A tryptophan sits in a loop beside a patch of strands on the target, a DUF2283 domain-containing protein from Pseudomonadota. The strands offer hydrophobic side chains, with acidic residues among them and in nearby loops. The binder is an antibody Fv.

Target sequence: MKTTYYPEDDILEIHLNDKPVAREVSYGWNLNVSYAADGGIREIVILEARESGLYPIATATERQAA

Starting design: VH: QVQLQESGPGLVKPSETLSLTCAVSGHSSSSVSLLGWIRQPPGRGLEWIGSILYGRISNTNPSLKSRATISVDTSKNQFSLKLNSVTAADTAVYYCARFEIGKKALAYWGQGTLVTVSS VL: DIQLTQSPSFLSASVGDRVTIICRASQGKNLPLAWYQQKPGKAPKLLIYADTNLQSGVPSRFSGSGSGTEFTLTISSLQPEDFATYYCQQHGLLTSTFGQGTKVEIK

Folding the sequences together gives this model.
């Protein structure tokens, strides 16, 4: 998985794999999801990523109590 | 500024493929390219055909039942439409246009080219 | 799948009239709406973007309003150059829908 941020345009790309794209689905005016033939997500593109609070990406791993 | 110009044959026979190109010139302040094809049958309204982002992520109007293919040749700054298996219903003025991200609207339009589908 | 319906489809008016055109969306998807003017033999020209914003070079007699499922284009005092067809449009990232148009003619 690879993420690429384009600061000039405020665009975030999230590449999950290199499988051939079978379908494109847009959500709202600024989000597109590319799907592979097996139904898995291939790529996500987000416009206005920082303005929408989706960039920068912060990650955390929740720890389970023993 | 950004300038767009459509070109291609003005007459296409039924069942053949309609092929158009759009020359994109001028400078944009944005590196993002979101281009679209729109058509207008004589005396009728505007119909979106398809759009392409970055020259690679594309979608087309489901009403065209996958007959439309759009692409970009980045080496020539050319934006293309192919529409398969045309009928008289595909007679229209065809426009290319560029979406301006900051306005969320089609701010730049070509002048349009009439394509007639006739025997 | 969003459908945009304009009211009226045809409008006959005199110079100086206040003109109101309504665009209704079949679903409230919170997508930005634009208005375009088109004269015969010419490409559409952007008038209003993101619901209410006036495009550079467009006269201030044009205004846009509305949200959700109902949007309005208003021409406060119609001028001879305003006789044209007007279209509303909503754009998702890789989807677009146009209204059927409203033709404004001289009375």
């Amino acid at each position: 998985m690879k993420t690429t941020y384009y600061p000039e345009d405020d665009i975030l790309e999230i590449h999950l794999n290199d499988k051939p794209v079978a379908r494109e689905v847009s959500y709202g005016w600024n989000l597109n999801v590319s799907y592979a033939a097996d139904g898995g997500i291939r790529e996500i593109v987000i416009l206005e990523a920082r303005e929408s609070g989706l960039y920068p990406i912060a990650t955390a791993t929740e720890r389970q109590a023993a | 500024q950004v300038q767009l110009q459509e070109s291609g044959p003005g007459l296409v026979k039924p069942s053949e493929t309609l092929s158009l190109t759009c020359a994109v010139s001028g400078h944009s302040s944005s590196s993002v390219s979101l281009l679209g094809w729109i058509r207008q049958p004589p005396g009728r309204g505007l119909e979106w055909i398809g759009s392409i982002l970055y020259g690679r992520i594309s979608n087309t109007n489901p009403s065209l039942k996958s007959r439309a293919t759009i692409s970009v040749d980045t080496s020539k700054n050319q934006f293309s439409l192919k529409l398969n298996s045309v009928t008289a219903a595909d007679t229209a003025v065809y426009y290319c246009a560029r979406f301006e991200i900051g306005k969320k609207a089609l701010a730049y339009w070509g002048q349009g080219t009439l394509v007639t589908v006739s025997s | 799948d969003i459908q945009l319906t304009q009211s009226p489809s045809f409008l006959s008016a005199s110079v100086g009239d206040r003109v109101t055109i309504i665009c209704r969306a079949s679903q409230g998807k919170n997508l930005p709406l634009a208005w375009y003017q088109q004269k015969p033999g010419k490409a559409p020209k952007l008038l209003i973007y993101a619901d209410t914003n006036l495009q550079s070079g467009v006269p201030s007699r044009f205004s846009g309003s509305g949200s959700g499922t109902e949007f309005t284009l208003t021409i406060s005092s119609l001028q001879p150059e305003d006789f044209a067809t007007y279209y509303c449009q909503q754009h998702g990232l890789l989807t677009s829908t146009f209204g059927q148009g409203t033709k404004v003619e001289i009375k």

Numbering runs sequentially along each chain. Binder residues are marked HC (heavy chain) or LC (light chain), and unmarked residues, such as that tryptophan, W29, belong to the target. Each step edits the template, the best design so far. All structures and binding changes come from computation, with nothing measured in the lab.

## Step 1: HC 30, LC 92 and 94

Does the variant with HC S30R in CDR-H1 and LC G92M and L94V in CDR-L3 gain or lose affinity?

Prediction: Neither; affinity is about conserved, and the template stays. HC S30 gives up its hydrogen bond to D9, and the shorter LC V94 only grazes S26 and N32, which the leucine engaged. In return, LC M92 lies along S26, Y27 and G28 and hydrogen-bonds to S26 through its backbone, while HC F99 meets W29. Gains and losses may cancel.

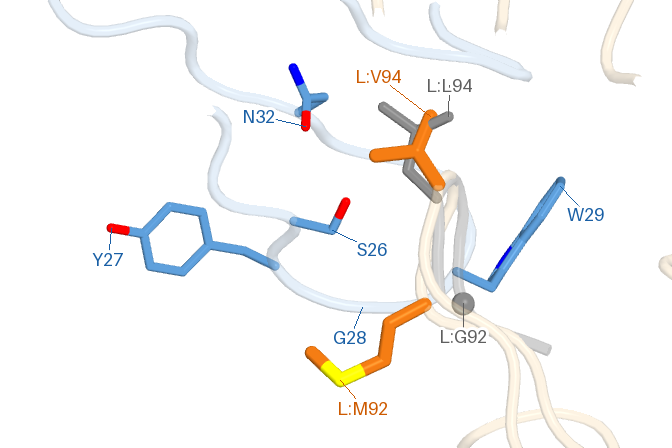
LC G92M and L94V near target S26, Y27, G28 and N32, with old side chains gray, new ones orange and target residues blue. In every panel, a dashed line is a polar contact in that particular model; the text follows the consensus of the predictions, so the two can differ.

## Step 2: HC 30 and 32, LC 31

What do HC S30A and V32Y in CDR-H1, with LC L31R in CDR-L1, do to binding?

Prediction: They impair it, and the template stays. In the template, HC S30 hydrogen-bonds to D9, HC V32 rests against D9 and I11, and LC L31 covers G28 and W29. The variant cannot be placed reliably, so its contacts are unknown. Extra bulk or charge at these nonpolar contacts may be responsible.

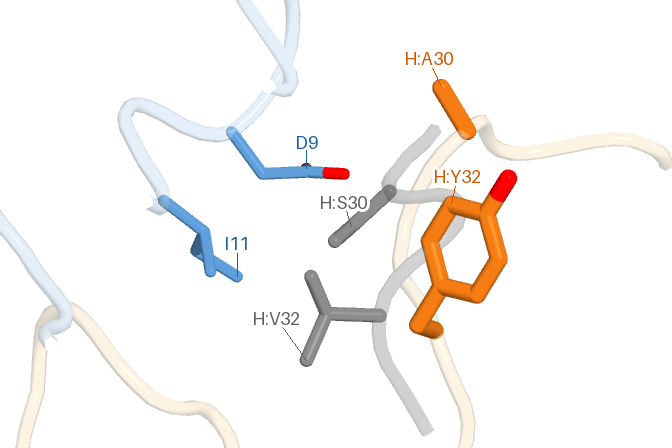
HC V32Y and S30A near target D9 and I11, with the variant laid onto the template's pose.

## Step 3: HC 57, LC 32

Is HC I57A in CDR-H2, paired with LC P32K in CDR-L1, a neutral change?

Prediction: No, it is detrimental, and the pair is dropped. HC I57 only brushes the strands around E43 and V45, whereas LC P32 sits against W29. Trading a rigid ring for a flexible, charged chain could unsettle that contact, but the variant's pose is too uncertain to tell.

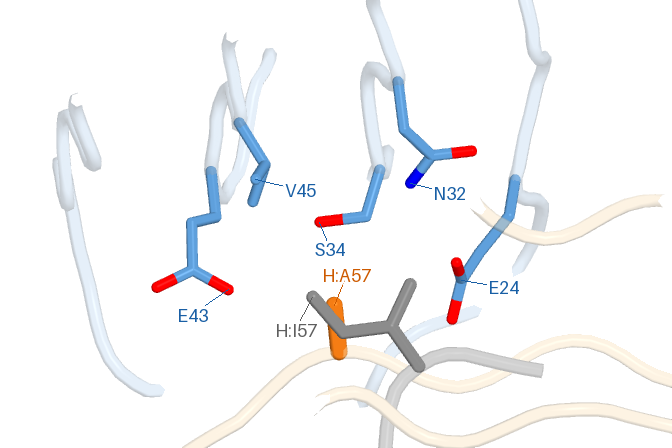
HC I57A near target E24, N32, S34, E43 and V45.

## Step 4: HC 30 and 104, LC 94

Should we expect HC S30L, HC K104N in CDR-H3 and LC L94R to leave binding intact, or change it?

Prediction: Change it, greatly for the worse, so the template stands. HC K104 lies against W29 and forms a salt bridge with E48, and asparagine has neither its reach nor its charge. The edits also remove the HC S30 hydroxyl that bonds to D9 and put a charge where LC L94 meets N32. With no dependable pose, the blame cannot be divided.

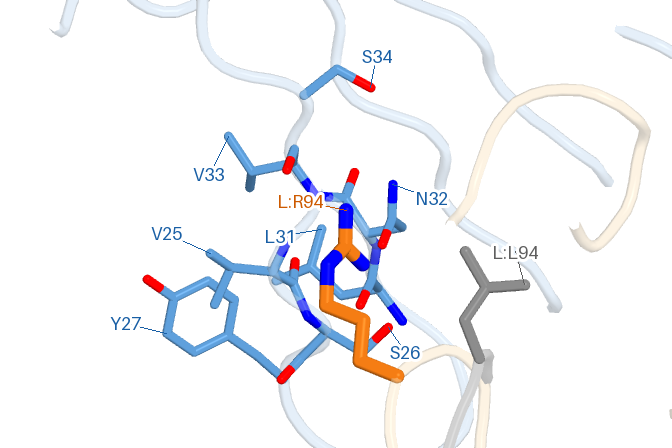
LC L94R near target S26, Y27 and N32, with the variant laid onto the template's pose.

## Step 5: HC 31 and 32

Does the HC S31H, V32A variant gain or lose affinity?

Prediction: Neither; it is roughly conserved, and the template is kept. HC S31 hydrogen-bonds to D9 through side chain and backbone, while the histidine merely skims Y6. HC A32 still touches D9 but loses I11, and LC L94 slips off N32. These contacts appear dispensable here.

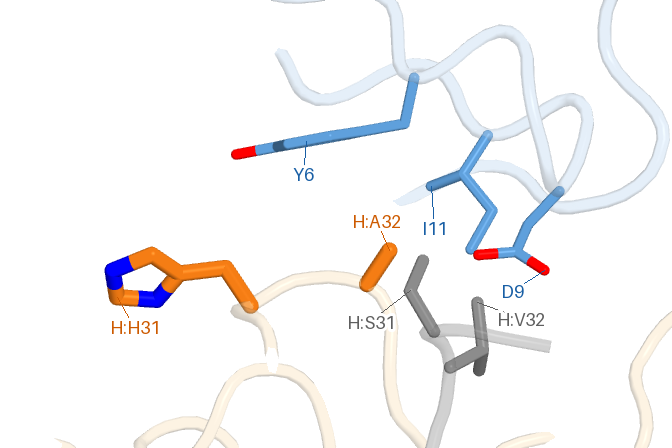
HC V32A and S31H near target Y6, D9 and I11.

## Step 6: HC 104, LC 32 and 94

What do HC K104H, LC P32I and LC L94H do to binding?

Prediction: They impair it and are not kept. HC K104 and LC P32 both flank W29, and histidine, shorter and mostly uncharged, is a poor substitute for lysine opposite E48. LC L94 also exchanges its aliphatic contact with N32 for a polar ring. The variant has no trustworthy pose, so disruption around W29 is only an inference.

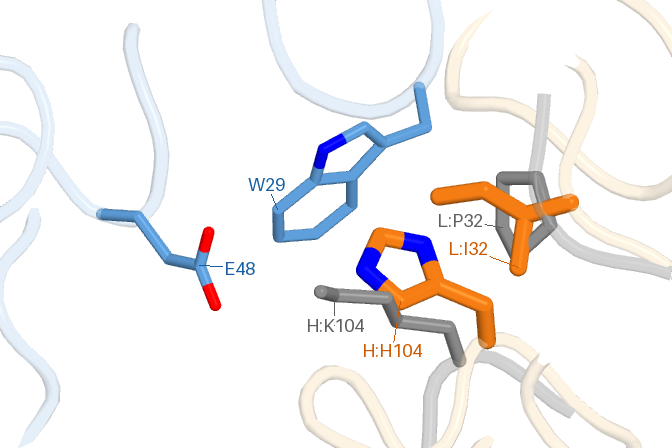
HC K104H and LC P32I near target W29 and E48, with the variant laid onto the template's pose.

## Step 7: HC 31, LC 94

Is HC S31L with LC L94Y neutral as far as binding goes?

Prediction: No, it is detrimental, and the template stays. Leucine cannot make the side-chain hydrogen bond of HC S31 to D9, though step 5 tolerates losing it. At LC 94, beside S26 and N32, valine appears in a neutral variant and arginine, histidine and tyrosine in poorer ones. Space may be limited, but no reliable pose confirms this.

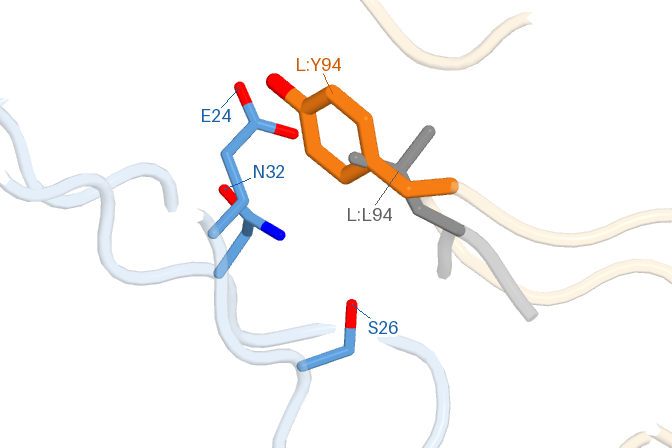
LC L94Y near target E24, S26 and N32.

## Step 8: HC 31 and 53, LC 92

Should we expect HC S31D, HC L53F in CDR-H2 and LC G92K to change binding?

Prediction: They leave it essentially intact and are not adopted. HC D31 replaces hydrogen bonds to D9 with a negative charge close to E8 and D9. Meanwhile HC F53 settles against I11 and V45, where leucine only grazed V45 and L47, and LC K92 reaches S26 and G28. The added packing may offset the repulsion.

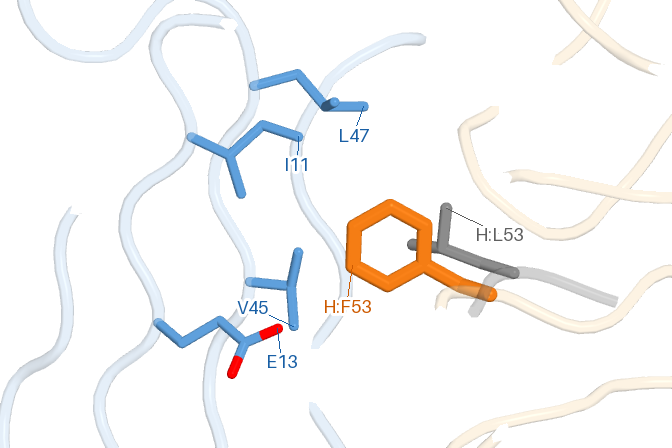
HC L53F near target I11, E13, V45 and L47.

## Step 9: HC 30 and 56, LC 93

Does the variant with HC S30T, HC R56K in CDR-H2 and LC L93K in CDR-L3 gain or lose affinity?

Prediction: It loses affinity and is discarded. Threonine keeps a hydroxyl for D9, but lysine may not bridge both E13 and E43 as HC R56 does. LC L93 nestles among N30, L31, N32 and L47, with backbone hydrogen bonds to G28 and W29, and burying a charge there is probably costly. The variant's own placement is unresolved.

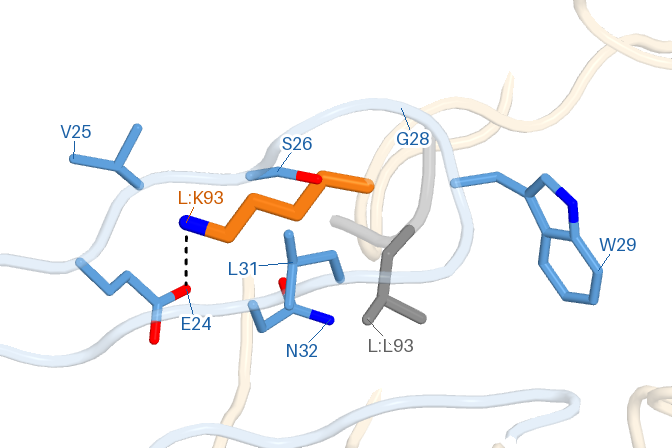
LC L93K near target S26, G28, W29, L31 and N32.

## Step 10: HC 54, LC 29 and 93

What do HC Y54L in CDR-H2, LC K29N in CDR-L1 and LC L93F do to binding?

Prediction: They enhance it, and this variant becomes the template. LC F93 keeps the leucine's side-chain neighbours and adds W29 and V45, although the backbone hydrogen bonds go. HC L54 touches Y6 as well as the I11 that tyrosine reached. LC 29 makes no lasting contact either way.

Elsewhere, HC R98 forms a salt bridge with D9, HC L53 meets L47 and HC I101 meets I11, while HC V32 leaves D9 and I11 and LC L94 leaves N32. Fuller coverage of the hydrophobic strands plausibly helps, but no single edit can be credited.

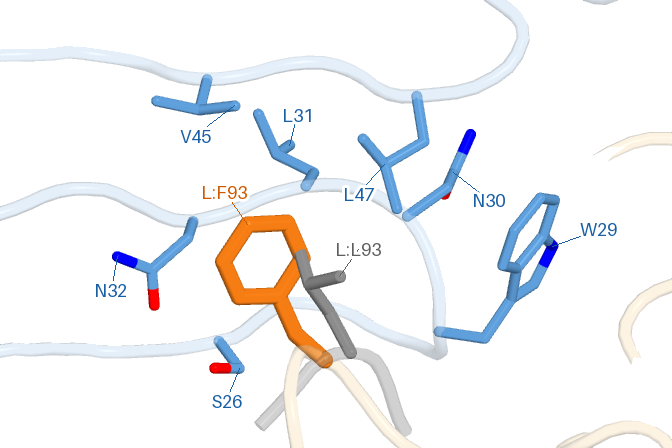
LC L93F near target W29, N30, L31, N32, V45 and L47.

## Step 11: HC 32, 34 and 54

Are HC V32T and L34V in CDR-H1, with HC L54I, neutral for binding?

Prediction: No, they are detrimental, and the step 10 template stays. HC I54 loses Y6 and I11, HC T32 loosens the valine's contact with Y6, and HC V34 loses a faint touch on L47. HC L53 also leaves L47, and HC R56 loses E43. Shape seems to matter, since isoleucine is about as hydrophobic as leucine but branches nearer the backbone.

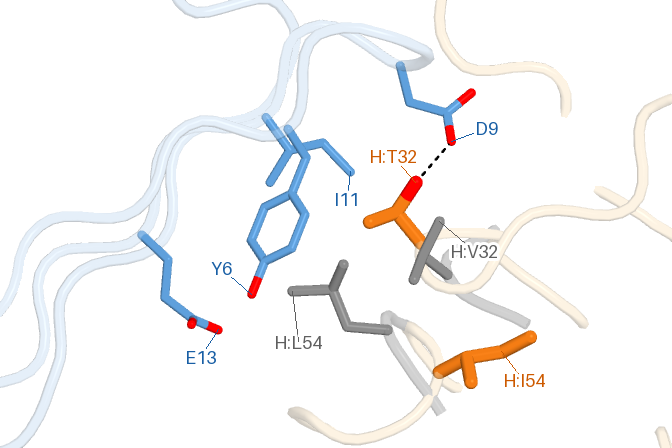
HC V32T and L54I near target Y6, D9, I11 and E13.

## Step 12: HC 29, LC 92

Should we expect HC S29I in CDR-H1 and LC G92L to change binding?

Prediction: They leave it about intact, and the template is unchanged. HC 29 loses a backbone hydrogen bond to E8, while LC L92 reaches S26, beyond the glycine's faint contact with G28 and W29. LC F93 trades packing against W29 and N30 for a backbone hydrogen bond with W29, and HC I101 gains D9. The exchanges seem to balance.

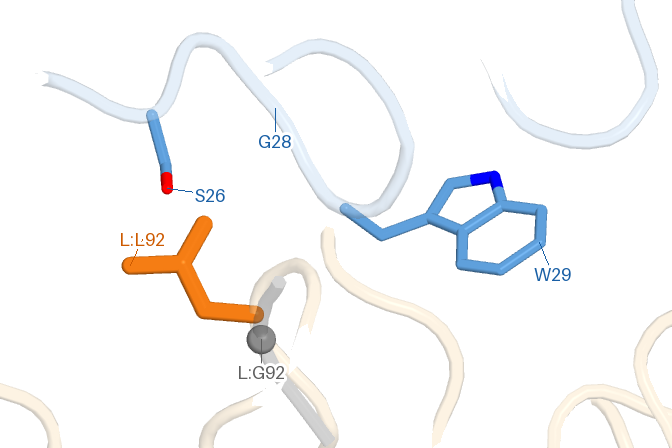
LC G92L near target S26, G28 and W29.

## Step 13: HC 57, LC 93

Does the HC I57V, LC F93N variant gain or lose affinity?

Prediction: It loses affinity and is set aside. LC N93 still touches W29 and L47 and hydrogen-bonds to the L31 backbone, but loses the ring's packing against N30, L31, N32 and V45. HC 57 stays marginal, HC I101 leaves W29, and HC L53 and L54 gain V45. Together with step 9, this suggests that LC 93 prefers a large nonpolar side chain.

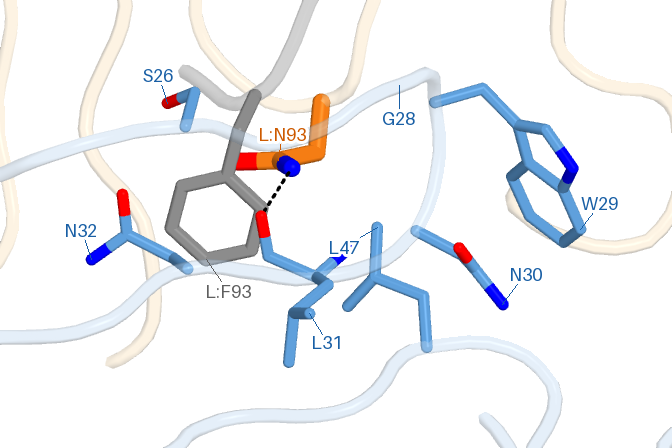
LC F93N near target W29, N30, L31, N32 and L47.

## Step 14: HC 28, 99 and 104

What do HC S28K in CDR-H1 and HC F99L and K104L in CDR-H3 do to binding?

Prediction: They impair it, and the template stands. HC L104 keeps the contact with W29 but cannot pair with E48. HC L99 loses the phenylalanine's contact with W29, and HC I101 shifts from W29 to D9. HC K28 bonds to the E8 backbone, where serine also bonded to E8, and adds a salt bridge with D9, which apparently does not compensate.

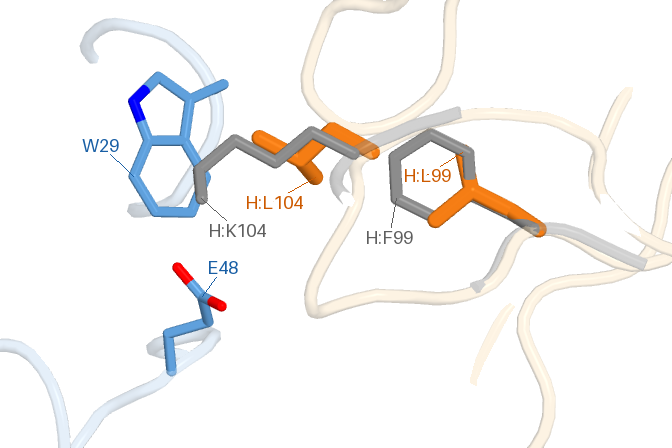
HC K104L and F99L near target W29 and E48.

## Step 15: LC 91 and 92

Is LC H91Q with G92L, both in CDR-L3, a neutral change?

Prediction: No, it is beneficial, and both edits enter the template. LC Q91 lies against W29, which histidine only grazed, and LC L92 reaches S26. As in step 12, LC F93 swaps packing against W29 and N30 for a backbone hydrogen bond with W29. LC L31 loses G28. Since LC G92L also appears in that neutral step, either the glutamine helps or HC S29I masked a benefit there.

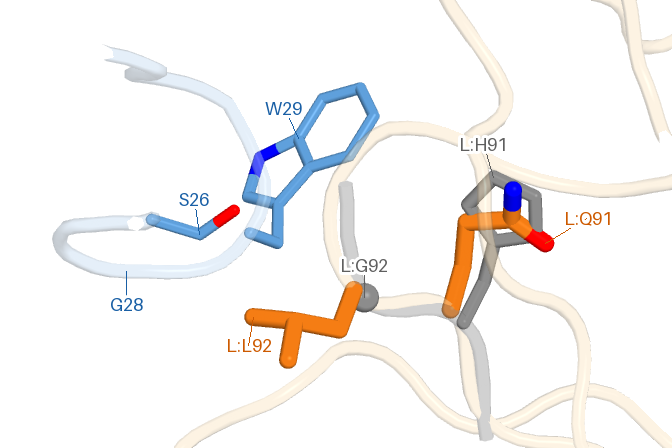
LC G92L and H91Q near target S26, G28 and W29.

## Step 16: HC 32 and 57, LC 55

Should we expect HC V32R, HC I57Y and LC Q55E in CDR-L2 to change binding?

Prediction: They leave it much the same and are not carried forward. HC Y57 hydrogen-bonds to E13 and E43 and lies across them and V45, far more than isoleucine manages. HC R32 weakens the valine's contact with Y6, which may cancel that gain. LC 55 has no stable contact before or after.

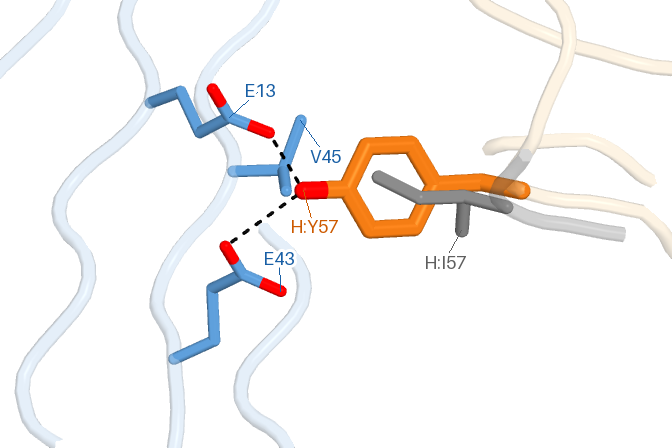
HC I57Y near target E13, E43 and V45.

## What the target wants

The best design comes from step 15 and carries HC Y54L and LC K29N, H91Q, G92L and L93F. It is predicted to bind far better than the start, with a moderately confident modelled interface.

Final design: VH: QVQLQESGPGLVKPSETLSLTCAVSGHSSSSVSLLGWIRQPPGRGLEWIGSILLGRISNTNPSLKSRATISVDTSKNQFSLKLNSVTAADTAVYYCARFEIGKKALAYWGQGTLVTVSS VL: DIQLTQSPSFLSASVGDRVTIICRASQGNNLPLAWYQQKPGKAPKLLIYADTNLQSGVPSRFSGSGSGTEFTLTISSLQPEDFATYYCQQQLFLTSTFGQGTKVEIK

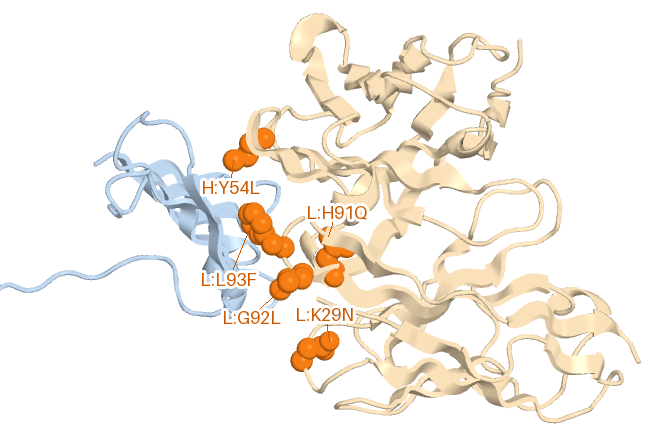
The final complex, with the target pale blue, the binder pale orange and side chains that differ from the start shown as orange spheres.

The predictions favor surrounding W29, here with HC F99 and K104 and LC L31, P32 and Q91, backed by a backbone hydrogen bond from LC F93. They favor a large nonpolar side chain at LC 93 against N32, V45 and L47, with LC L92 beside S26. On the strands, they favor well-fitted aliphatic residues: HC L54 against Y6 and I11, HC I101 against I11 and L47, and HC L53 against L47. The acidic residues suit long, positive partners, with HC K104 for E48, HC R56 for E13 and E43, and HC R98 for D9.

The predictions disfavor polar or charged residues at LC 93, replacing HC K104 or LC P32, isoleucine at HC 54, and large polar or aromatic residues at LC 94. The hydrogen bonds from CDR-H1 look more negotiable. Because every step combines edits, these preferences remain inferences.